# Mutating a minibinder against a metal-dependent transcriptional regulator

The surface this binder covers is mostly helical, with a short loop at one side. Leucines and valines give it an oily middle, while glutamines, aspartates, an arginine and a serine offer polar partners around it. It belongs to a metal-dependent transcriptional regulator from Oscillospiraceae, and the sequence used here may be just one domain of that protein.

Target: MSAPMSTARLRYLLTIYQLGQGGPVRSVQIADRLDVTRASVNRMLAVLTREQVVQKEHYGRVQLTAQGLELASRCWRQYSDLCQVLESRLDLPAEQLSSQAIAVVADLGPDGVQGILDSVGRPA

Starting binder: MKEYEKNLSPKELKELAAVRIVIIELLADALSKTKDPEERKNIIKVIPIYLKKLKEIIEKMEEKKEEQ

The structures and binding effects described here are plausible, but all are computed and none is measured.

The binder has 68 residues, so any higher number below belongs to the target. Its second helix lies across the target's Leu90, Leu92, Gln100, Val104 and Ile116, and its third helix meets Asp107 and Leu108. Each step makes two mutations in the current lead, the best design up to that point, and is compared with it.

## Step 1: Glu15→Leu + Ala18→Phe

This pair comes out behind in the prediction. The binder's Glu15 rests on the target's Leu92 and hydrogen-bonds to Gln96. Leucine cannot make that bond and only grazes the area, while Phe18 gets no more purchase on Leu90 than alanine does. The added hydrophobic bulk seems to find little to bury itself against.

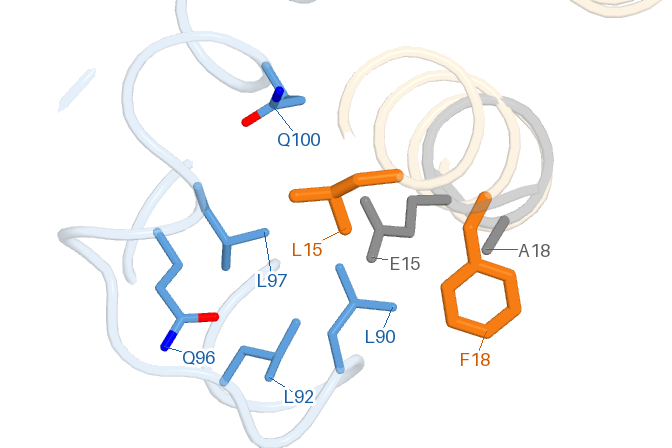
Glu15→Leu + Ala18→Phe near Leu90, Leu92 and Gln96, with old side chains in gray, new ones in orange and target residues in blue. Dashes in these pictures mark polar contacts in a single prediction; the text counts only contacts that most of the models share.

## Step 2: Glu15→Asn + Val19→Ile

The calculation favors this variant, which becomes the current lead. Asn15 keeps both the Leu92 contact and the hydrogen bond to Gln96. Ile19, one carbon larger than valine, holds on to the target's Leu90 and Gln100 and also reaches Leu92, Gln96 and Leu97. Fuller packing is a likely explanation, though the two mutations are not tested separately.

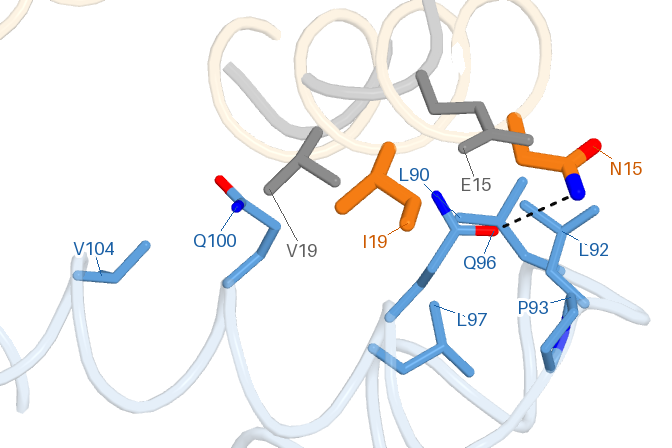
Val19→Ile + Glu15→Asn beside the target's Leu90, Leu92, Gln96, Leu97 and Gln100.

## Step 3: Ile19→Phe + Leu26→Tyr

The predicted effect is negative, and the binder shifts on the target. Phe19 trades Leu92, Gln96 and Leu97 for Leu86 and Val104, while Tyr26 leaves Val85 for the region around Gly112. New contacts form near the binder's N-terminus, but Asn15 loses its hydrogen bond and Val22 its packing. The rings may be too bulky for the original fit.

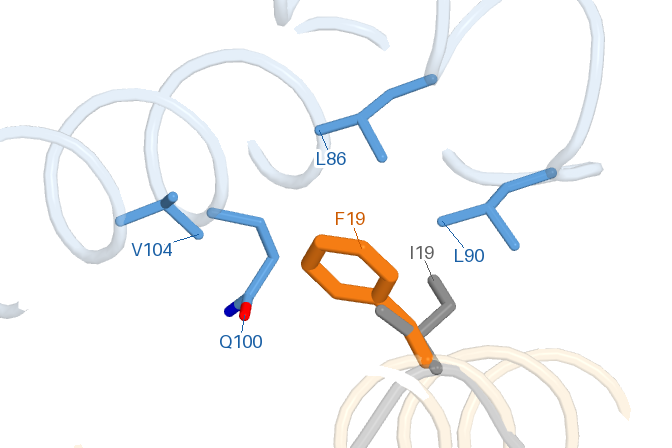
Ile19→Phe near the target's Leu86, Leu90, Gln100 and Val104, with the old binder laid onto the new pose.

## Step 4: Ile23→Met + Asn42→Met

These mutations are predicted to be harmless but bring no gain. Met23 sits against the target's Val104 just as isoleucine does. Met42 only brushes Gly112, where asparagine has no lasting contact. The lead stays as it is.

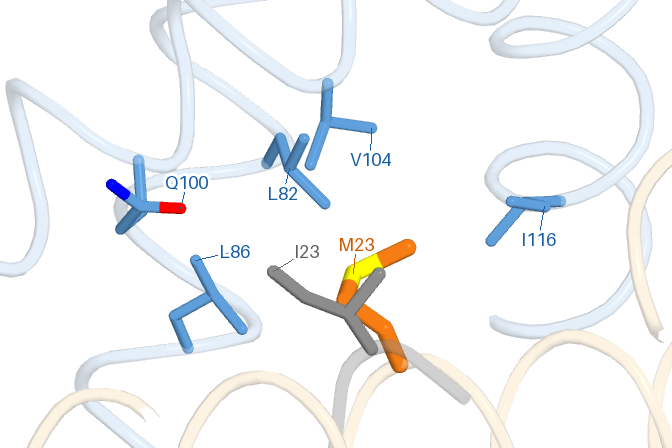
Ile23→Met among the target's Leu86, Val104 and Ile116.

## Step 5: Leu26→Phe + Thr34→Glu

This design is disfavored by the calculation. Phe26 retains leucine's partners, the target's Val85 and Ile116, and adds Val120. Position 34, in a binder loop, makes no stable contact before or after. Polar links to Arg89 and Ser119 even appear elsewhere, so the contacts do not explain the setback.

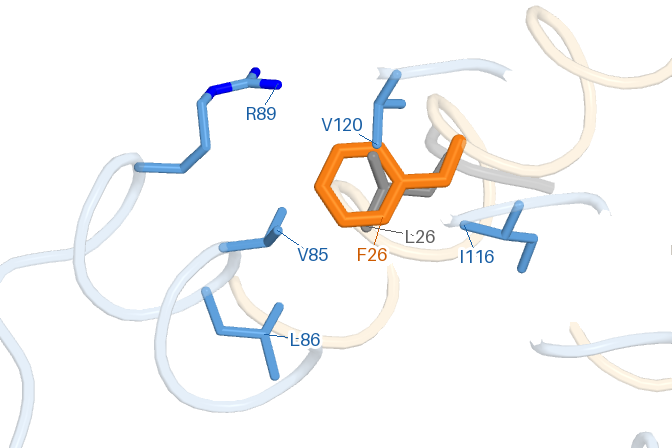
Leu26→Phe next to the target's Val85, Ile116 and Val120.

## Step 6: Lys33→Asn + Val46→Gln

Here the variant comes out ahead in the prediction and takes over as the current lead. On the binder's third helix, Gln46 preserves valine's contact with the target's Leu108 and adds a hydrogen bond to the backbone of Asp107. Asn33 hydrogen-bonds to Ser119, whose backbone the lysine had bonded to, and the binder's Glu12 settles against Gln96. Glutamine plausibly helps because it can both pack and bond, although Asn33 may share the credit.

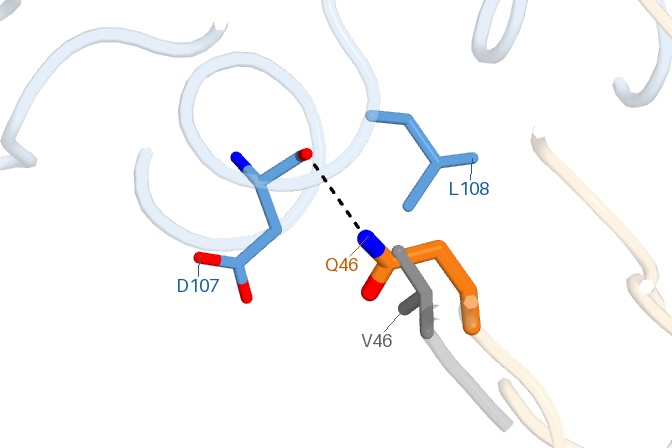
Val46→Gln beside the target's Asp107 and Leu108.

## Step 7: Glu39→Asp + Tyr50→Phe

The pair is predicted to be harmful. Shortening the binder's Glu39 removes a close approach to the like-charged Asp118, which ought to be welcome. But Phe50 lacks tyrosine's hydroxyl, and it keeps Val104 while losing both the hydrogen bond and the packing with Asp107. That loss may outweigh any electrostatic relief.

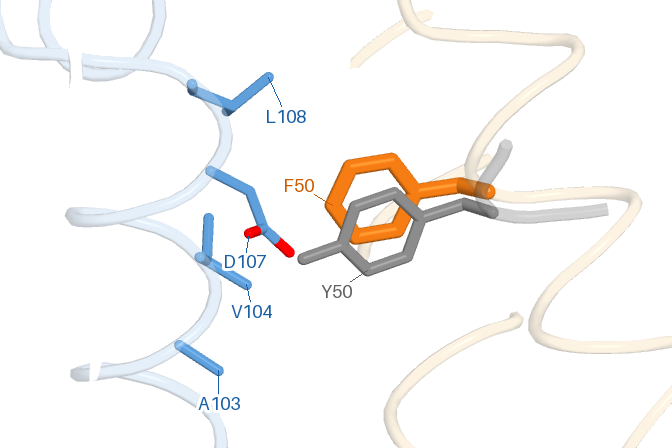
Tyr50→Phe near the target's Val104, Asp107 and Leu108.

## Step 8: Ala18→Glu + Lys41→Ala

The prediction is essentially unchanged, and neither mutation is kept. Glu18 skims the target's Leu90 and Leu92 as alanine does, and position 41 has no regular partner with either side chain. Both appear peripheral to the interface.

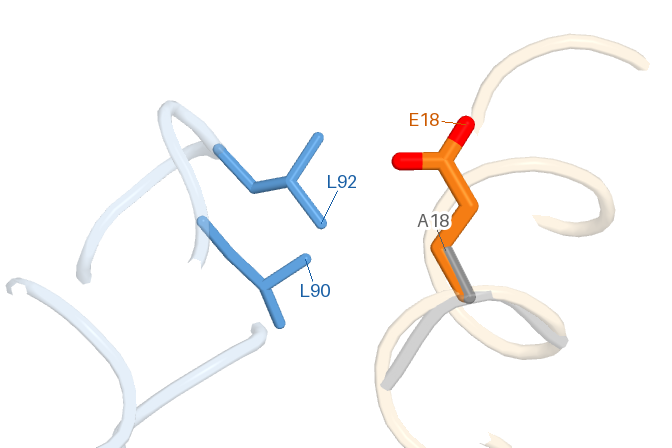
Ala18→Glu near the target's Leu90 and Leu92.

## Step 9: Ala18→Pro + Ile23→Val

This variant falls behind in the prediction. The shorter Val23 hardly reaches the target's Val104, and the binder's Tyr4 loses a hydrogen bond to Gln100. Pro18 remains at the fringe, but proline lacks the backbone NH that a helix normally uses. Either looser packing or a strained helix could be responsible.

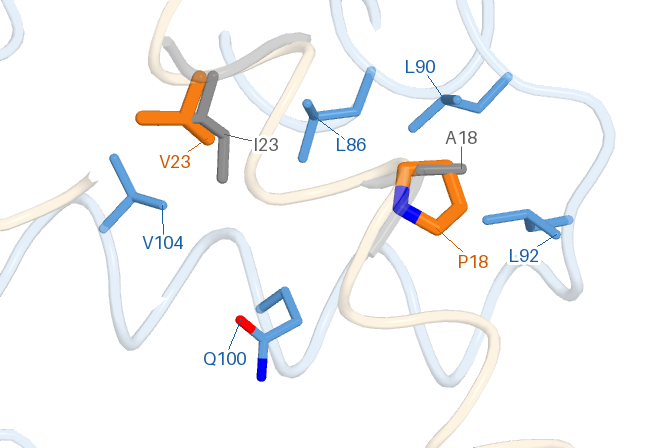
Ile23→Val + Ala18→Pro with the target's Leu90, Leu92 and Val104.

## Step 10: Ile19→Met + Leu27→Glu

The calculation strongly disfavors this combination. Met19 picks up the target's Leu86 but lets go of Gln96 and Leu97. Glu27 still lies against Ile116, now placing a charge beside a hydrophobic side chain. Shielding a carboxylate from water is usually costly, and that may compound the altered fit at position 19.

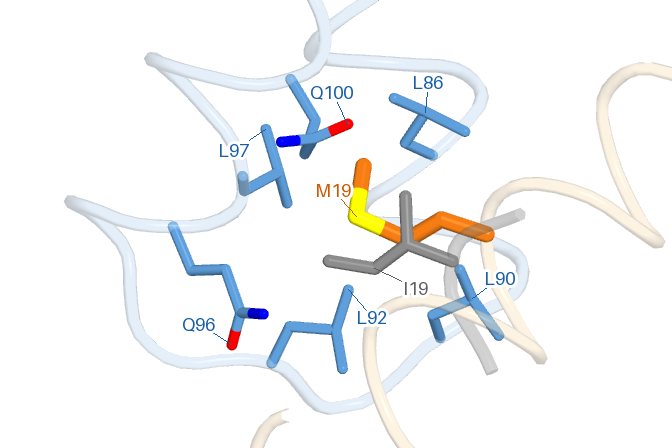
Ile19→Met among the target's Leu86, Leu90, Leu92, Gln96, Leu97 and Gln100.

## Step 11: Asn42→His + Tyr50→Arg

Together these have a negative predicted effect. His42 keeps the hydrogen bond that Asn42 makes in the current lead to the target's Leu108 backbone, and it also meets Asp111. Arg50 forms a salt bridge with Asp107 and touches Leu108, but gives up Val104. Read alongside step 7, this suggests that tyrosine's value lies in serving Val104 and Asp107 at once.

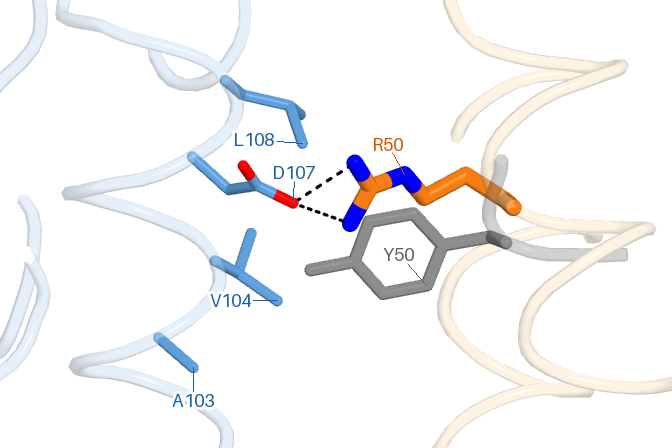
Tyr50→Arg near the target's Val104, Asp107 and Leu108.

## Step 12: Glu12→His + Asn42→Phe

The result is a draw in the prediction, so the lead is retained. His12 still leans on the target's Gln96, without the hydrogen bond from the binder's backbone. Phe42 exchanges asparagine's bond for packing against Leu108 and Gly112. Gains and losses may roughly cancel.

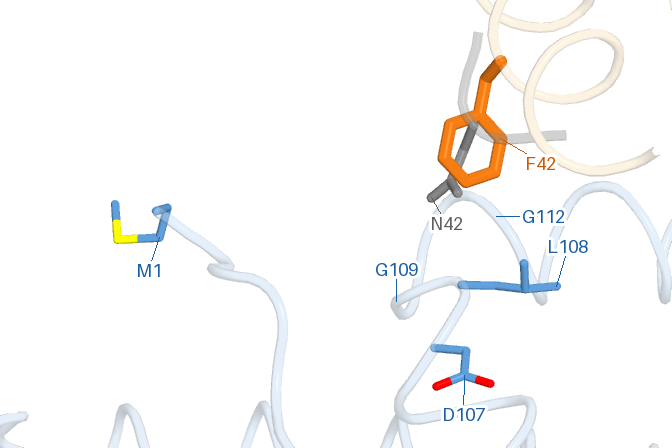
Asn42→Phe beside the target's Leu108 and Gly112.

## Step 13: Ile23→Leu + Leu26→Tyr

This pair is disfavored in the calculation. Leu23 adds the target's Leu86 to its Val104 contact, and Tyr26 adds Arg89 and Val120 to Val85 and Ile116. The contacts alone would not lead one to expect a setback. Still, every design with a ring at position 26 has trailed its lead, hinting that leucine's shape fits better.

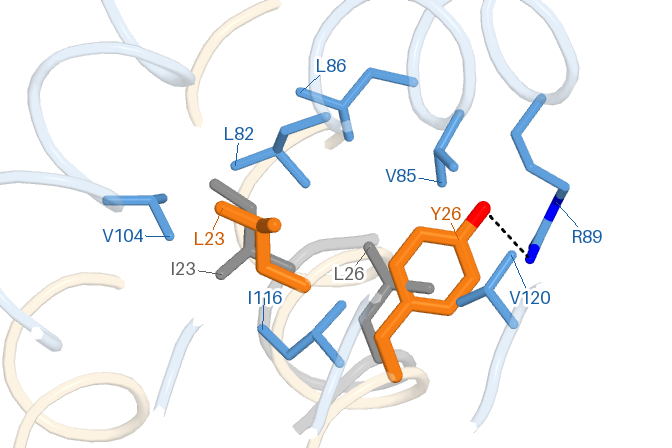
Leu26→Tyr + Ile23→Leu among the target's Val85, Leu86, Arg89, Val104, Ile116 and Val120.

## Step 14: Leu26→Lys + Asn42→Phe

The predicted effect is strongly negative, and the binder can no longer be placed reliably on the target. There are therefore no trustworthy new contacts to read. Since Phe42 is tolerated in step 12, suspicion falls on Lys26, which puts a charge where leucine nestles against the target's Val85 and Ile116.

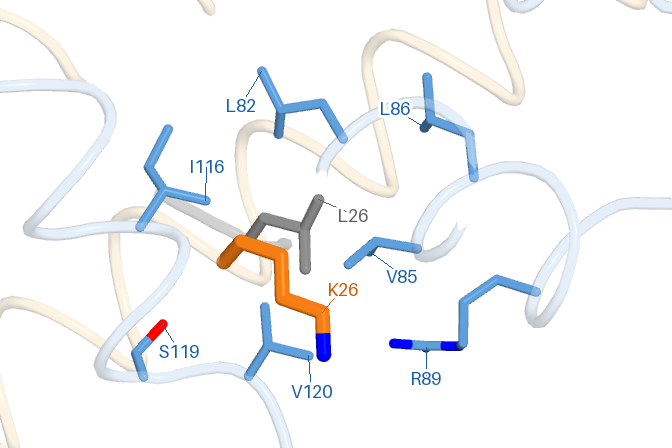
Leu26→Lys with the target's Val85, Arg89 and Ile116.

## Step 15: Arg20→Tyr + Asn33→Leu

This design comes out far behind in the prediction. Leu33 touches the target's Ser119 but cannot replace asparagine's side-chain hydrogen bond. Position 20 only glances off Gln100 either way, and the binder's Glu12 loses its hold on Gln96. Polar anchors thus go at both ends of the second helix, which may account for some of the drop.

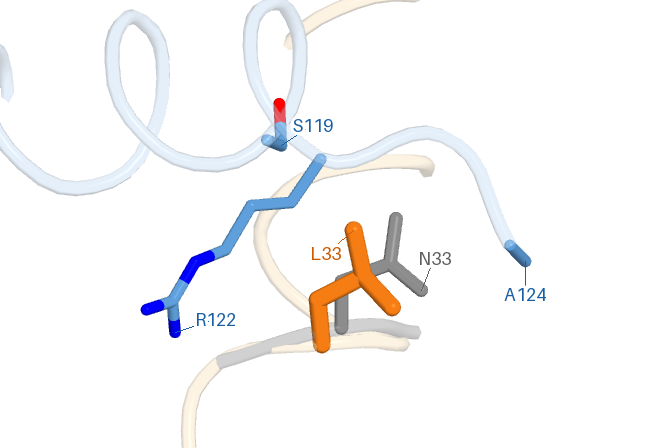
Asn33→Leu near the target's Ser119, Arg122 and Ala124.

## Step 16: Glu12→Leu + Ala30→Leu

These mutations are predicted to be harmful. Leu12 maintains the backbone hydrogen bond to the target's Gln96 but no longer packs there. Leu30 adds Gly115 to alanine's Ile116 contact, yet its backbone stops bonding to Ser119. A small residue may let the helices approach more closely.

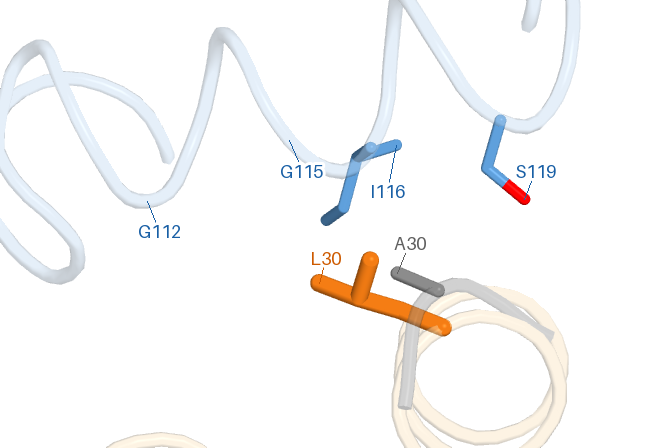
Ala30→Leu facing the target's Gly115, Ile116 and Ser119.

## Step 17: Ala18→Glu + Asn42→Leu

The predicted effect is positive, and this becomes the current lead. Leu42 gives up the hydrogen bond to the target's Leu108 backbone and packs against Asp111 and Gly112, while the binder's Leu27 gains contact with Leu108. Glu18 stays marginal and was part of a neutral pair in step 8, making Leu42 the likelier contributor. Methionine and phenylalanine brought no net gain here in their own pairings, so shape probably matters as well as hydrophobicity.

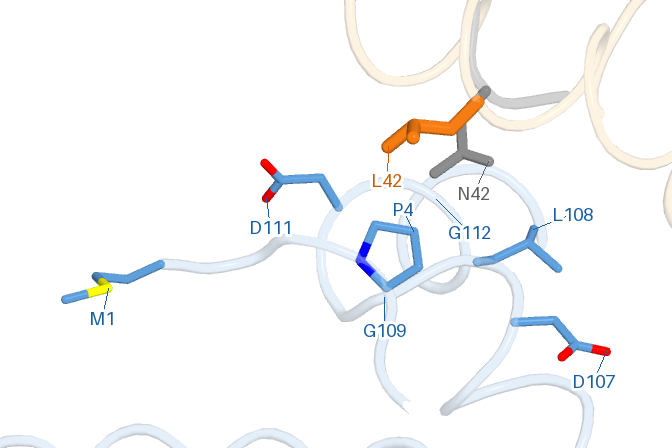
Asn42→Leu near the target's Leu108, Asp111 and Gly112.

## Step 18: Asn15→Tyr + Ala30→Glu

The variant is heavily disfavored by the calculation. Tyr15 lies on the target's Leu92 and Pro93 but forfeits the hydrogen bond to Gln96, and the binder's Glu12 also detaches from that glutamine. Glu30 touches Gly115 instead of Ile116, and Leu26 loses Val85. The losses echo steps 1 and 16, though neither mutation can be blamed alone.

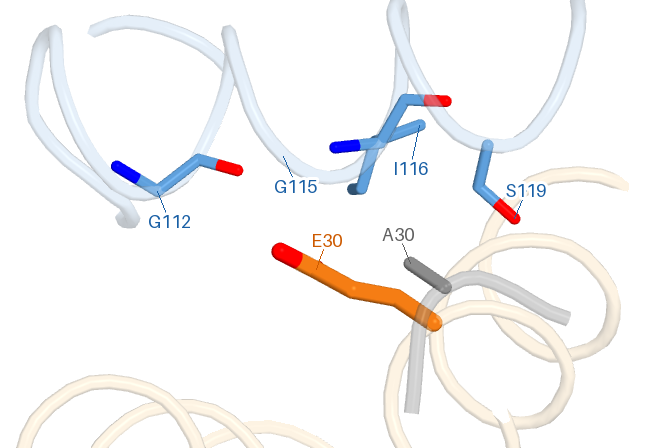
Ala30→Glu facing the target's Gly115, Ile116 and Ser119.

## The final design

The best design is the lead from step 17, which carries Glu15→Asn + Ala18→Glu + Val19→Ile + Lys33→Asn + Asn42→Leu + Val46→Gln. It comes out far ahead of the starting binder in the prediction, with a confidently modelled interface.

Final binder: MKEYEKNLSPKELKNLAEIRIVIIELLADALSNTKDPEERKLIIKQIPIYLKKLKEIIEKMEEKKEEQ

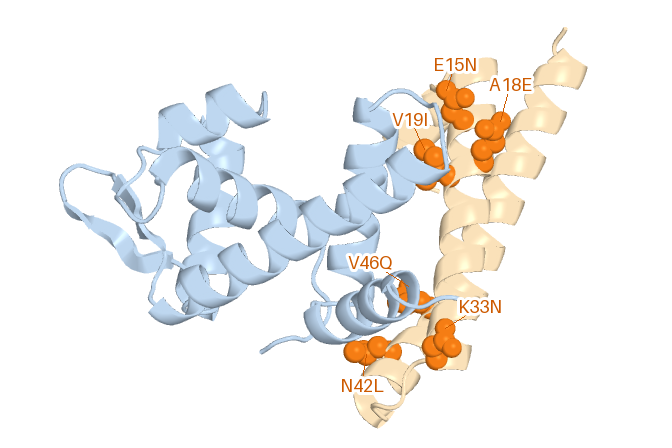
The whole final complex, with the target in pale blue, the binder in pale orange and side chains that differ from the start as orange spheres.

## What this target wants

The predictions favor medium-sized aliphatic side chains along the binder's second helix. Ile19 fills the space by the target's Leu90, Leu92 and Leu97, Val22 meets Arg89 and Leu90, and Ile23 covers Val104, with methionine apparently tolerated there. Leu26, Leu27 and the small Ala30 gather around Ile116. At either end, the favored designs have hydrogen-bonding side chains: Asn15 for Gln96 and Asn33 for Ser119.

On the third helix, the calculations favor Leu42 against Asp111 and Gly112. The target's Asp107 is served by the binder's Gln46, Tyr50 and Lys53, with tyrosine supplying both a ring for Val104 and a hydroxyl for the aspartate.

Because the mutations come in pairs, the cautions are inferences. The predictions argue against rings at binder positions 19 and 26, charges at 26, 27 and 30, extra bulk at 30, a shortened side chain at 23 and proline within the helix. They also discourage giving up the hydrogen bonds at 15, 33 and 50, even for a side chain that still touches the target.